Interviewer: The target is a bacterial DUF4314 domain-containing protein: MGIYIKKEELEALRAEYPPGCRVELVKMDDPYREMPPGLRGVVTGIDDSGSIHVDWQNGSSLAVIFGEDHAVKIGDGEVTVGELLRRYVSHRKEFHFMTPSGYVDLTAQDAEKILAGEMKPKGHPGNPEYAVEMEVQELLGFRCKEADVRDRRGCVSALVY

The starting minibinder is: SEKEKEELQKEEKQEIYNEAKEFFGELAKMEESPESKEKKREFLFKIQKMIKDSDFDDSFFKRFMELQKEVDGMKDPKEMFKAFEELLQ

A model of the two together, with the target as the first chain:
């Protein structure tokens, strides 16, 4: 325990993280459970010590401890393609995005190259014989609601705008 | 069991069939627009999620991923529905 929370800080924390708001984990070192950066969850409450209780997407209920752990609020439950790639590229095989500029299908290796600026993504606008290059920033900026992301069978899929 | 798995897949295919029949029937009443294209994309992604959540094997999922690109490029909702029928057989 490193830091006691002041009354003013607790009030501010409760105002910023009401029950139901969505958060993304920045840092948590737990000896019993792997809690990687980028993990997401929904706040269930804040106790009097300033710990933020969260139902995490991996099934954990570990709290974000004031002064030790760090999480950030996710606005309106949206996520960008860039955030999805960074979150999952080391853990998933494939990514499938239905974008306004076409269907973008990536292996994890393709996603790594795109994030590194070594490769431009291509969209398939409904004709498999034609792929149209798009800028990396265009792809990474598409977004959807977090709840609409489908993370199953070793791949991440989303309909993005 | 293997038998129970096959019955669940049959039921899921029937559900997908019914969903596609209703959706493409309604799409046929709409004029092509940004709105109708968005509704088609939303429908295709809905079916993709149903398939990902089911016990279909990876080859069936891959066939659907190709189907959705083909359907997105089609103009006639009746052709789109026929493509779904062929997948589900």
């Amino acid at each position: 325990m490193g830091i006691y929370i002041k009354k003013e800080e607790l009030e501010a924390l409760r105002a910023e993280y009401p029950p139901g708001c969505r958060v993304e984990l920045v840092k948590m070192d737990d000896p019993y459970r792997e809690m990687p950066p980028g993990l997401r969850g929904v706040v269930t409450g804040i106790d009097d010590s300033g710990s933020i209780h969260v139902d995490w997407q991996n099934g954990s209920s570990l709290a974000v401890i004031f002064g030790e752990d760090h999480a950030v609020k996710i606005g309106d439950g949206e996520v960008t393609v860039g955030e999805l790639l960074r979150r999952y590229v080391s853990h998933r095989k494939e990514f499938h995005f239905m974008t306004p500029s076409g269907y973008v299908d990536l292996t994890a290796q393709d996603a790594e190259k795109i994030l590194a600026g070594e490769m431009k993504p291509k969209g398939h606008p409904g004709n498999p014989e034609y792929a149209v290059e798009m800028e990396v920033q265009e792809l990474l900026g598409f977004r959807c609601k977090e709840a609409d992301v489908r993370d199953r069978r070793g791949c991440v899929s989303a309909l993005v705008y | 069991s293997e038998k129970e798995k096959e019955e669940l897949q049959k039921e899921e295919k029937q559900e997908i069939y019914n969903e596609a029949k209703e959706f493409f029937g309604e799409l046929a009443k709409m004029e092509e627009s940004p709105e109708s294209k968005e509704k088609k994309r939303e429908f295709l992604f809905k079916i993709q999620k149903m398939i990902k959540d089911s016990d279909f094997d990876d080859s069936f999922f891959k066939r659907f991923m190709e189907l959705q690109k083909e359907v997105d490029g089609m103009k006639d909702p009746k052709e789109m529905f026929k493509a779904f029928e062929e997948l589900l057989q």

All structures and binding effects here are computed, not measured.

What happens with phenylalanine in place of the binder's Arg41 and tyrosine in place of its Phe45?

Designer: Both original residues rest on target Met98 and Leu159. Arg41 also hydrogen-bonds to the Met98 backbone, while Phe45 reaches target Ser157 and Ala158. The modelled interface deteriorates. No reliable pose emerges, and neither mutation can be blamed alone.

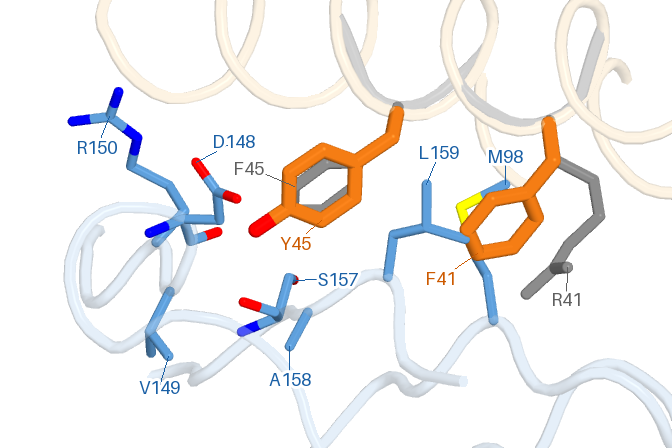
Phe41 and Tyr45 overlaid on the earlier pose near target Met98 and Leu159, with old side chains gray, new ones orange and target residues blue. Here and below, any dashes link polar atoms that lie close in one sampled model; the text follows the consensus of the predictions, so the two can differ.

Interviewer: And just valine in place of Arg41?

Designer: This tests the arginine's contacts separately, and it comes out behind in the prediction. Its placement is uncertain, but valine is short and lacks a side-chain hydrogen-bond donor, which probably matters.

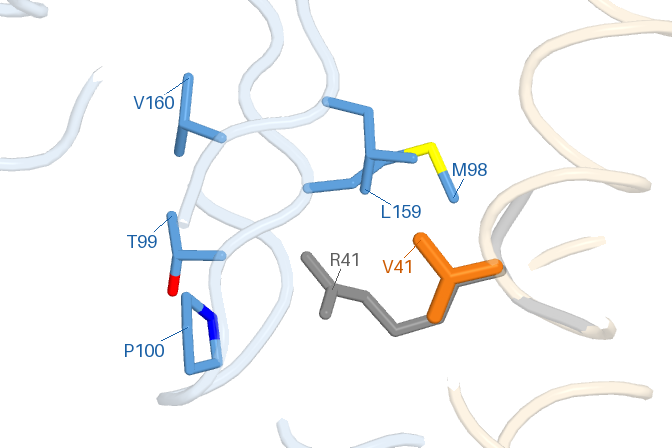
Valine in place of Arg41, overlaid on the earlier pose near target Met98 and Leu159.

Interviewer: What about valine in place of Ile51 and threonine in place of Asp58?

Designer: Ile51 grazes target Arg153, and Asp58 forms a salt bridge with it. The modelled interaction gets weaker, with no dependable structure. Losing the charge pair is a plausible cause.

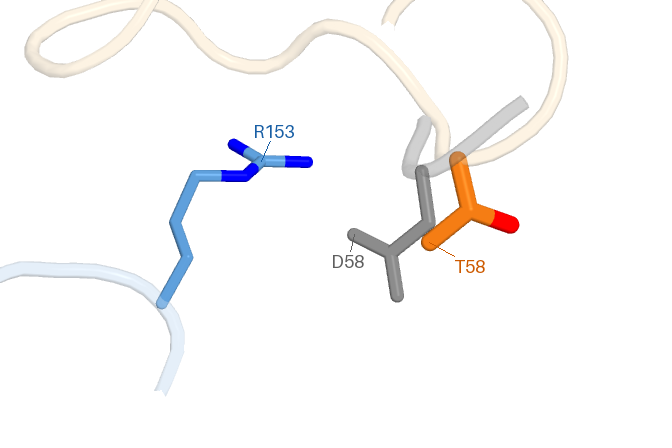
Threonine in place of Asp58, overlaid on the earlier pose beside target Arg153.

Interviewer: Isoleucine in place of Leu8, with valine in place of Lys49?

Designer: Leu8 makes no lasting target contact, while Lys49 lies against the similarly charged target Arg150. The prediction is essentially unchanged, so the starting design remains the current lead. Val49 still touches Arg150, and Ile8 stays uninvolved. Removing the repulsion apparently offers little here.

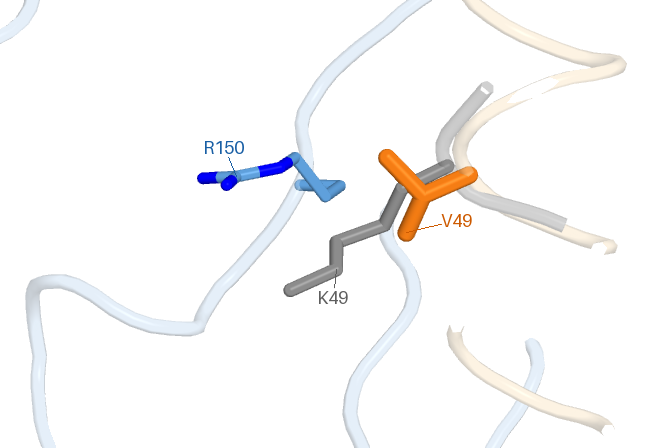
Valine in place of Lys49, beside target Arg150.

Interviewer: Aspartate in place of Lys49, with tryptophan in place of Asp53?

Designer: Both original residues meet target Arg150, Asp53 through a salt bridge. The pair falls behind in the prediction. Perhaps an acid at 49 cannot replace that bridge, but the geometry is too uncertain to tell.

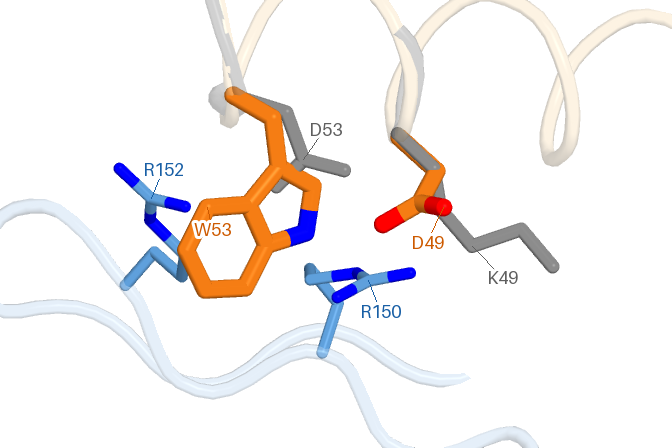
Asp49 and Trp53 overlaid on the earlier pose near target Arg150 and Arg152.

Interviewer: How do asparagine in place of Gln48 and aspartate in place of Glu66 fare?

Designer: Gln48 hydrogen-bonds to target Ser157, and Glu66 has no regular target partner. The modelled interface deteriorates, leaving the pose unsettled. The shorter asparagine may fail to reach the serine.

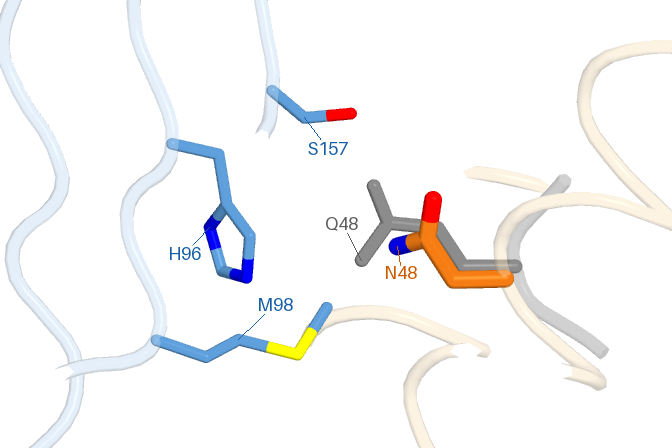
Asparagine in place of Gln48, near target His96, Met98 and Ser157.

Interviewer: What about isoleucine in place of Phe45?

Designer: The ring covers target Met98 and Ser157 through Leu159. Without it, the modelled interaction gets weaker. There is no trustworthy pose, but hydrophobicity alone seems insufficient; a flat ring may fit these strands better.

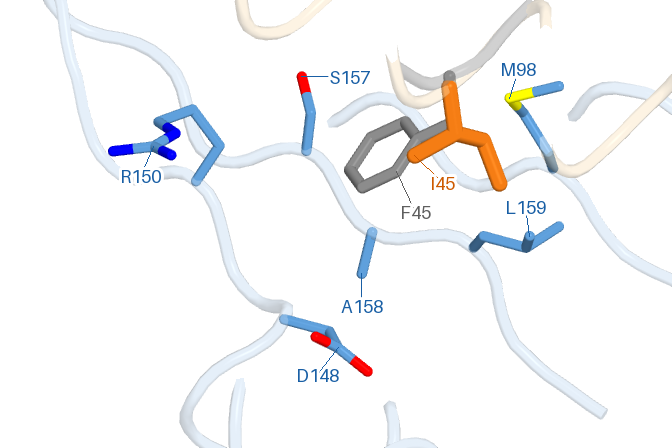
Isoleucine in place of Phe45, overlaid on the earlier pose near target Met98 and Leu159.

Interviewer: Leucine in place of Arg41, plus glutamine in place of Phe56?

Designer: Arg41 holds target Met98 and Leu159, while Phe56 bonds to target Arg153 through its own backbone. This step comes out behind in the prediction, without a clear binding arrangement. Leucine, like valine, cannot supply arginine's hydrogen bond, which may contribute.

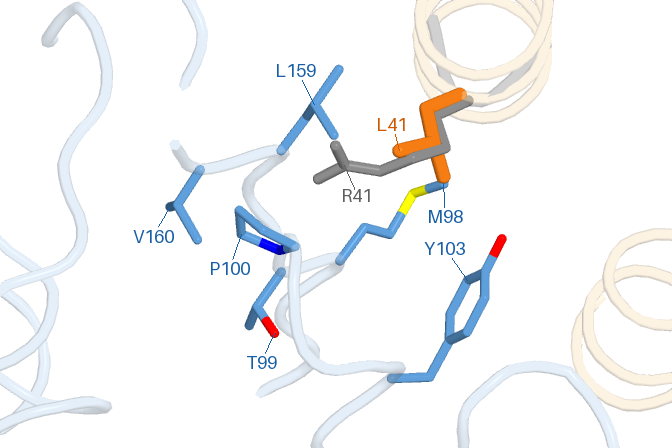
Leucine in place of Arg41, overlaid on the earlier pose near target Met98 and Leu159.

Interviewer: And isoleucine in place of Arg41, with threonine in place of Lys69?

Designer: Besides those Arg41 contacts, this involves Lys69, which leans on target Tyr103 and pairs with target Asp105. The modelled interface deteriorates. New contacts cannot be assigned, and either loss could be responsible.

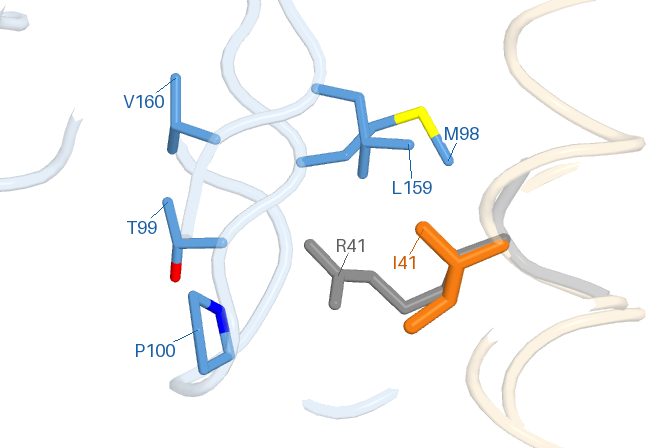
Isoleucine in place of Arg41, overlaid on the earlier pose near target Met98 and Leu159.

Interviewer: Valine in place of Lys49, with glutamine in place of Lys52?

Designer: Both lysines touch target Arg150. Lys52 also meets target Arg152 and Arg153, and hydrogen-bonds to Ser157 and the Arg150 backbone. The modelled interface improves, and this becomes the current lead. Val49 stays against Arg150, while Gln52 only brushes its neighbours. Less positive charge beside three arginines probably helps. Val49 appeared in an earlier neutral step, which points to Gln52 or the combination.

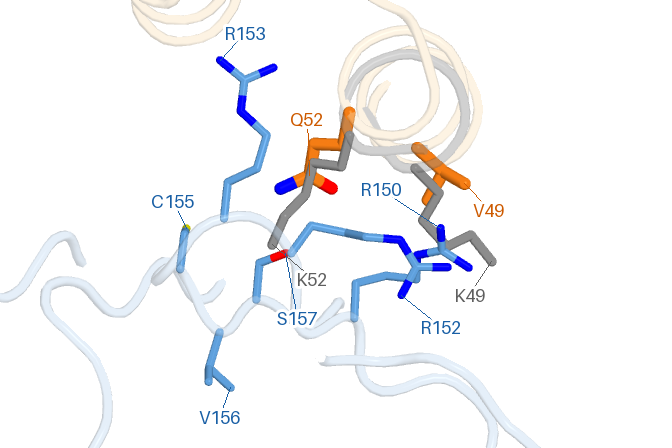
Val49 and Gln52 replacing lysines near target Arg150, Arg152 and Arg153.

Interviewer: What about tryptophan in place of Asp53 and proline in place of Lys69?

Designer: In the current lead, Asp53 pairs with target Arg150 and Arg152. Lys69 touches target Tyr103, His124 and Pro128 and bridges to Asp105. The modelled interaction gets stronger, and both mutations carry forward. Trp53 lies against the two arginines and hydrogen-bonds to target Asp148, while Pro69 nestles against target Tyr103, His124 and Gly126. Binder Glu38 and Glu42 gain salt bridges to target Lys145. These contacts may outweigh the lost charge pairs.

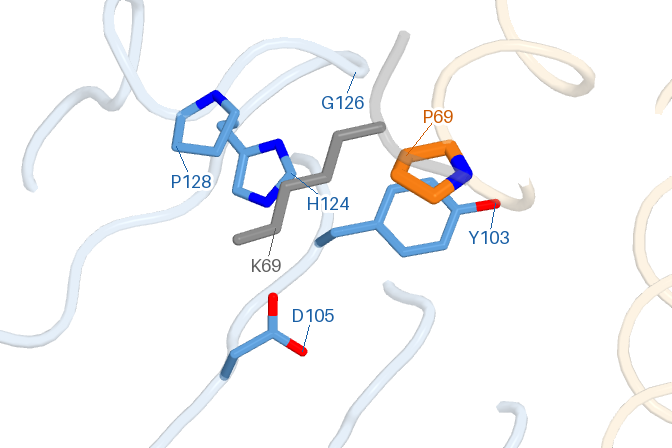
Proline in place of Lys69, near target Tyr103, His124 and Gly126.

Interviewer: Histidine in place of Gln48, with leucine in place of Phe56?

Designer: Gln48 bonds to target Ser157, and the Phe56 backbone to target Arg153. This pair comes out ahead in the prediction and is kept. Both bonds survive, His48 adds packing against Ser157, and binder Arg41 now bonds to the backbones of target Met98 and Val160. The histidine ring may fit more snugly, though its effect is not isolated.

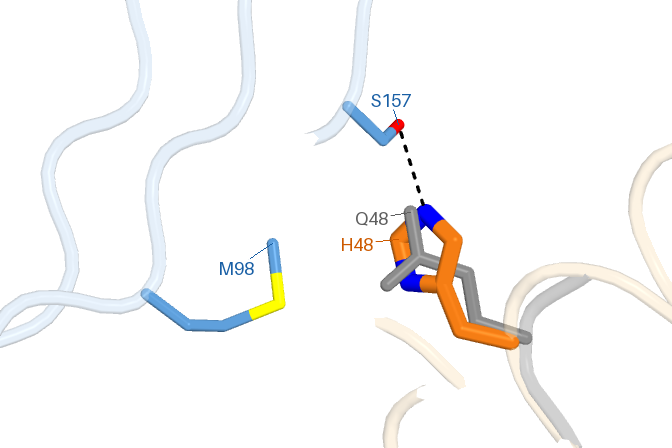
Histidine in place of Gln48, near target Met98 and Ser157.

Interviewer: And aspartate back in place of Trp53?

Designer: The tryptophan contacts target Asp148, Arg150 and Arg152. With the reversal, the modelled interface improves, so Asp53 joins the current lead. It regains its Arg150 salt bridge, and binder Gln52 bonds to target Asp148 and the Cys155 backbone. That apparently outweighs having two acids, Asp53 and Asp148, close together. It also hints that Pro69 drove the earlier paired gain.

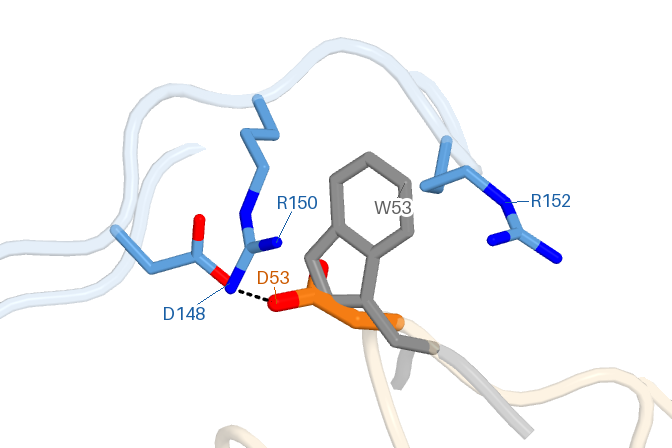
Aspartate in place of Trp53, near target Asp148, Arg150 and Arg152.

Interviewer: What does tyrosine in place of Met65 do?

Designer: Met65 rests on target His96. The modelled interaction gets much weaker, so methionine stays. Tyr65 still touches His96 and adds a hydrogen bond to target Asp105, while binder Gln52 loses its packing against target Cys155. These contacts do not explain so large a drop.

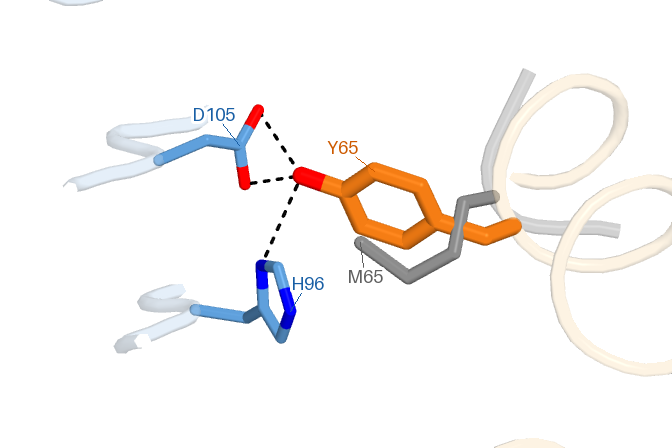
Tyrosine in place of Met65, near target His96 and Asp105.

Interviewer: Isoleucine in place of Leu44, with arginine in place of Phe45?

Designer: Leu44 skims target Met98 and Tyr103, and Phe45 covers its original patch plus target Glu146. The variant comes out far behind in the prediction, with no credible pose. Putting a charge on that largely nonpolar patch is probably costly, though Ile44 may contribute.

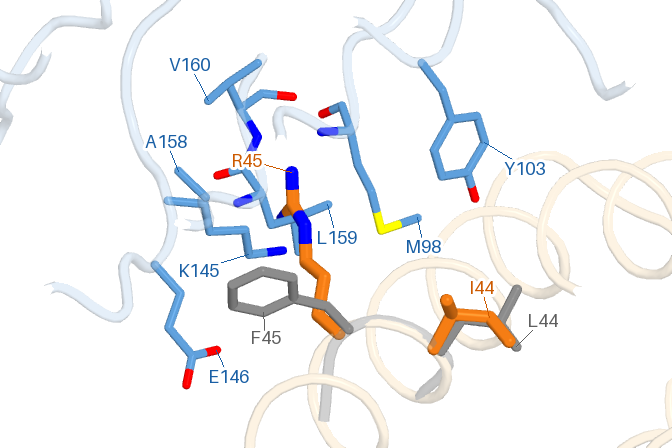
Ile44 and Arg45 overlaid on the earlier pose near target Met98, Glu146 and Leu159.

Interviewer: Which design is best overall?

Designer: The one carrying His48, Val49, Gln52, Leu56 and Pro69. Its interface is confidently modelled, and it comes out far ahead of the start in the prediction: SEKEKEELQKEEKQEIYNEAKEFFGELAKMEESPESKEKKREFLFKIHVMIQDSDLDDSFFKRFMELQPEVDGMKDPKEMFKAFEELLQ

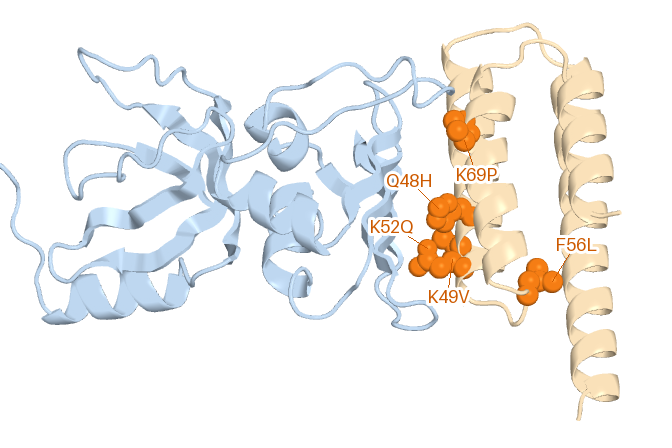
The final complex, with the target pale blue, the binder pale orange and mutated side chains as orange spheres.

Interviewer: What does this target want from a binder?

Designer: The predictions favor arginine at binder position 41 for backbone hydrogen bonds and phenylalanine at 45 for packing, both around target Met98 and Leu159. Position 48 suits a hydrogen-bonding side chain that reaches target Ser157. Facing the target's arginine-rich loop, they favor neutral residues at 49 and 52 and acids at 53 and 58. Methionine at 65 fits target His96, and proline at 69 appears to suit target Tyr103 and His124.

They disfavor hydrophobic replacements at 41, losing the ring at 45 and tyrosine at 65, where even an added hydrogen bond accompanies much weaker predicted binding.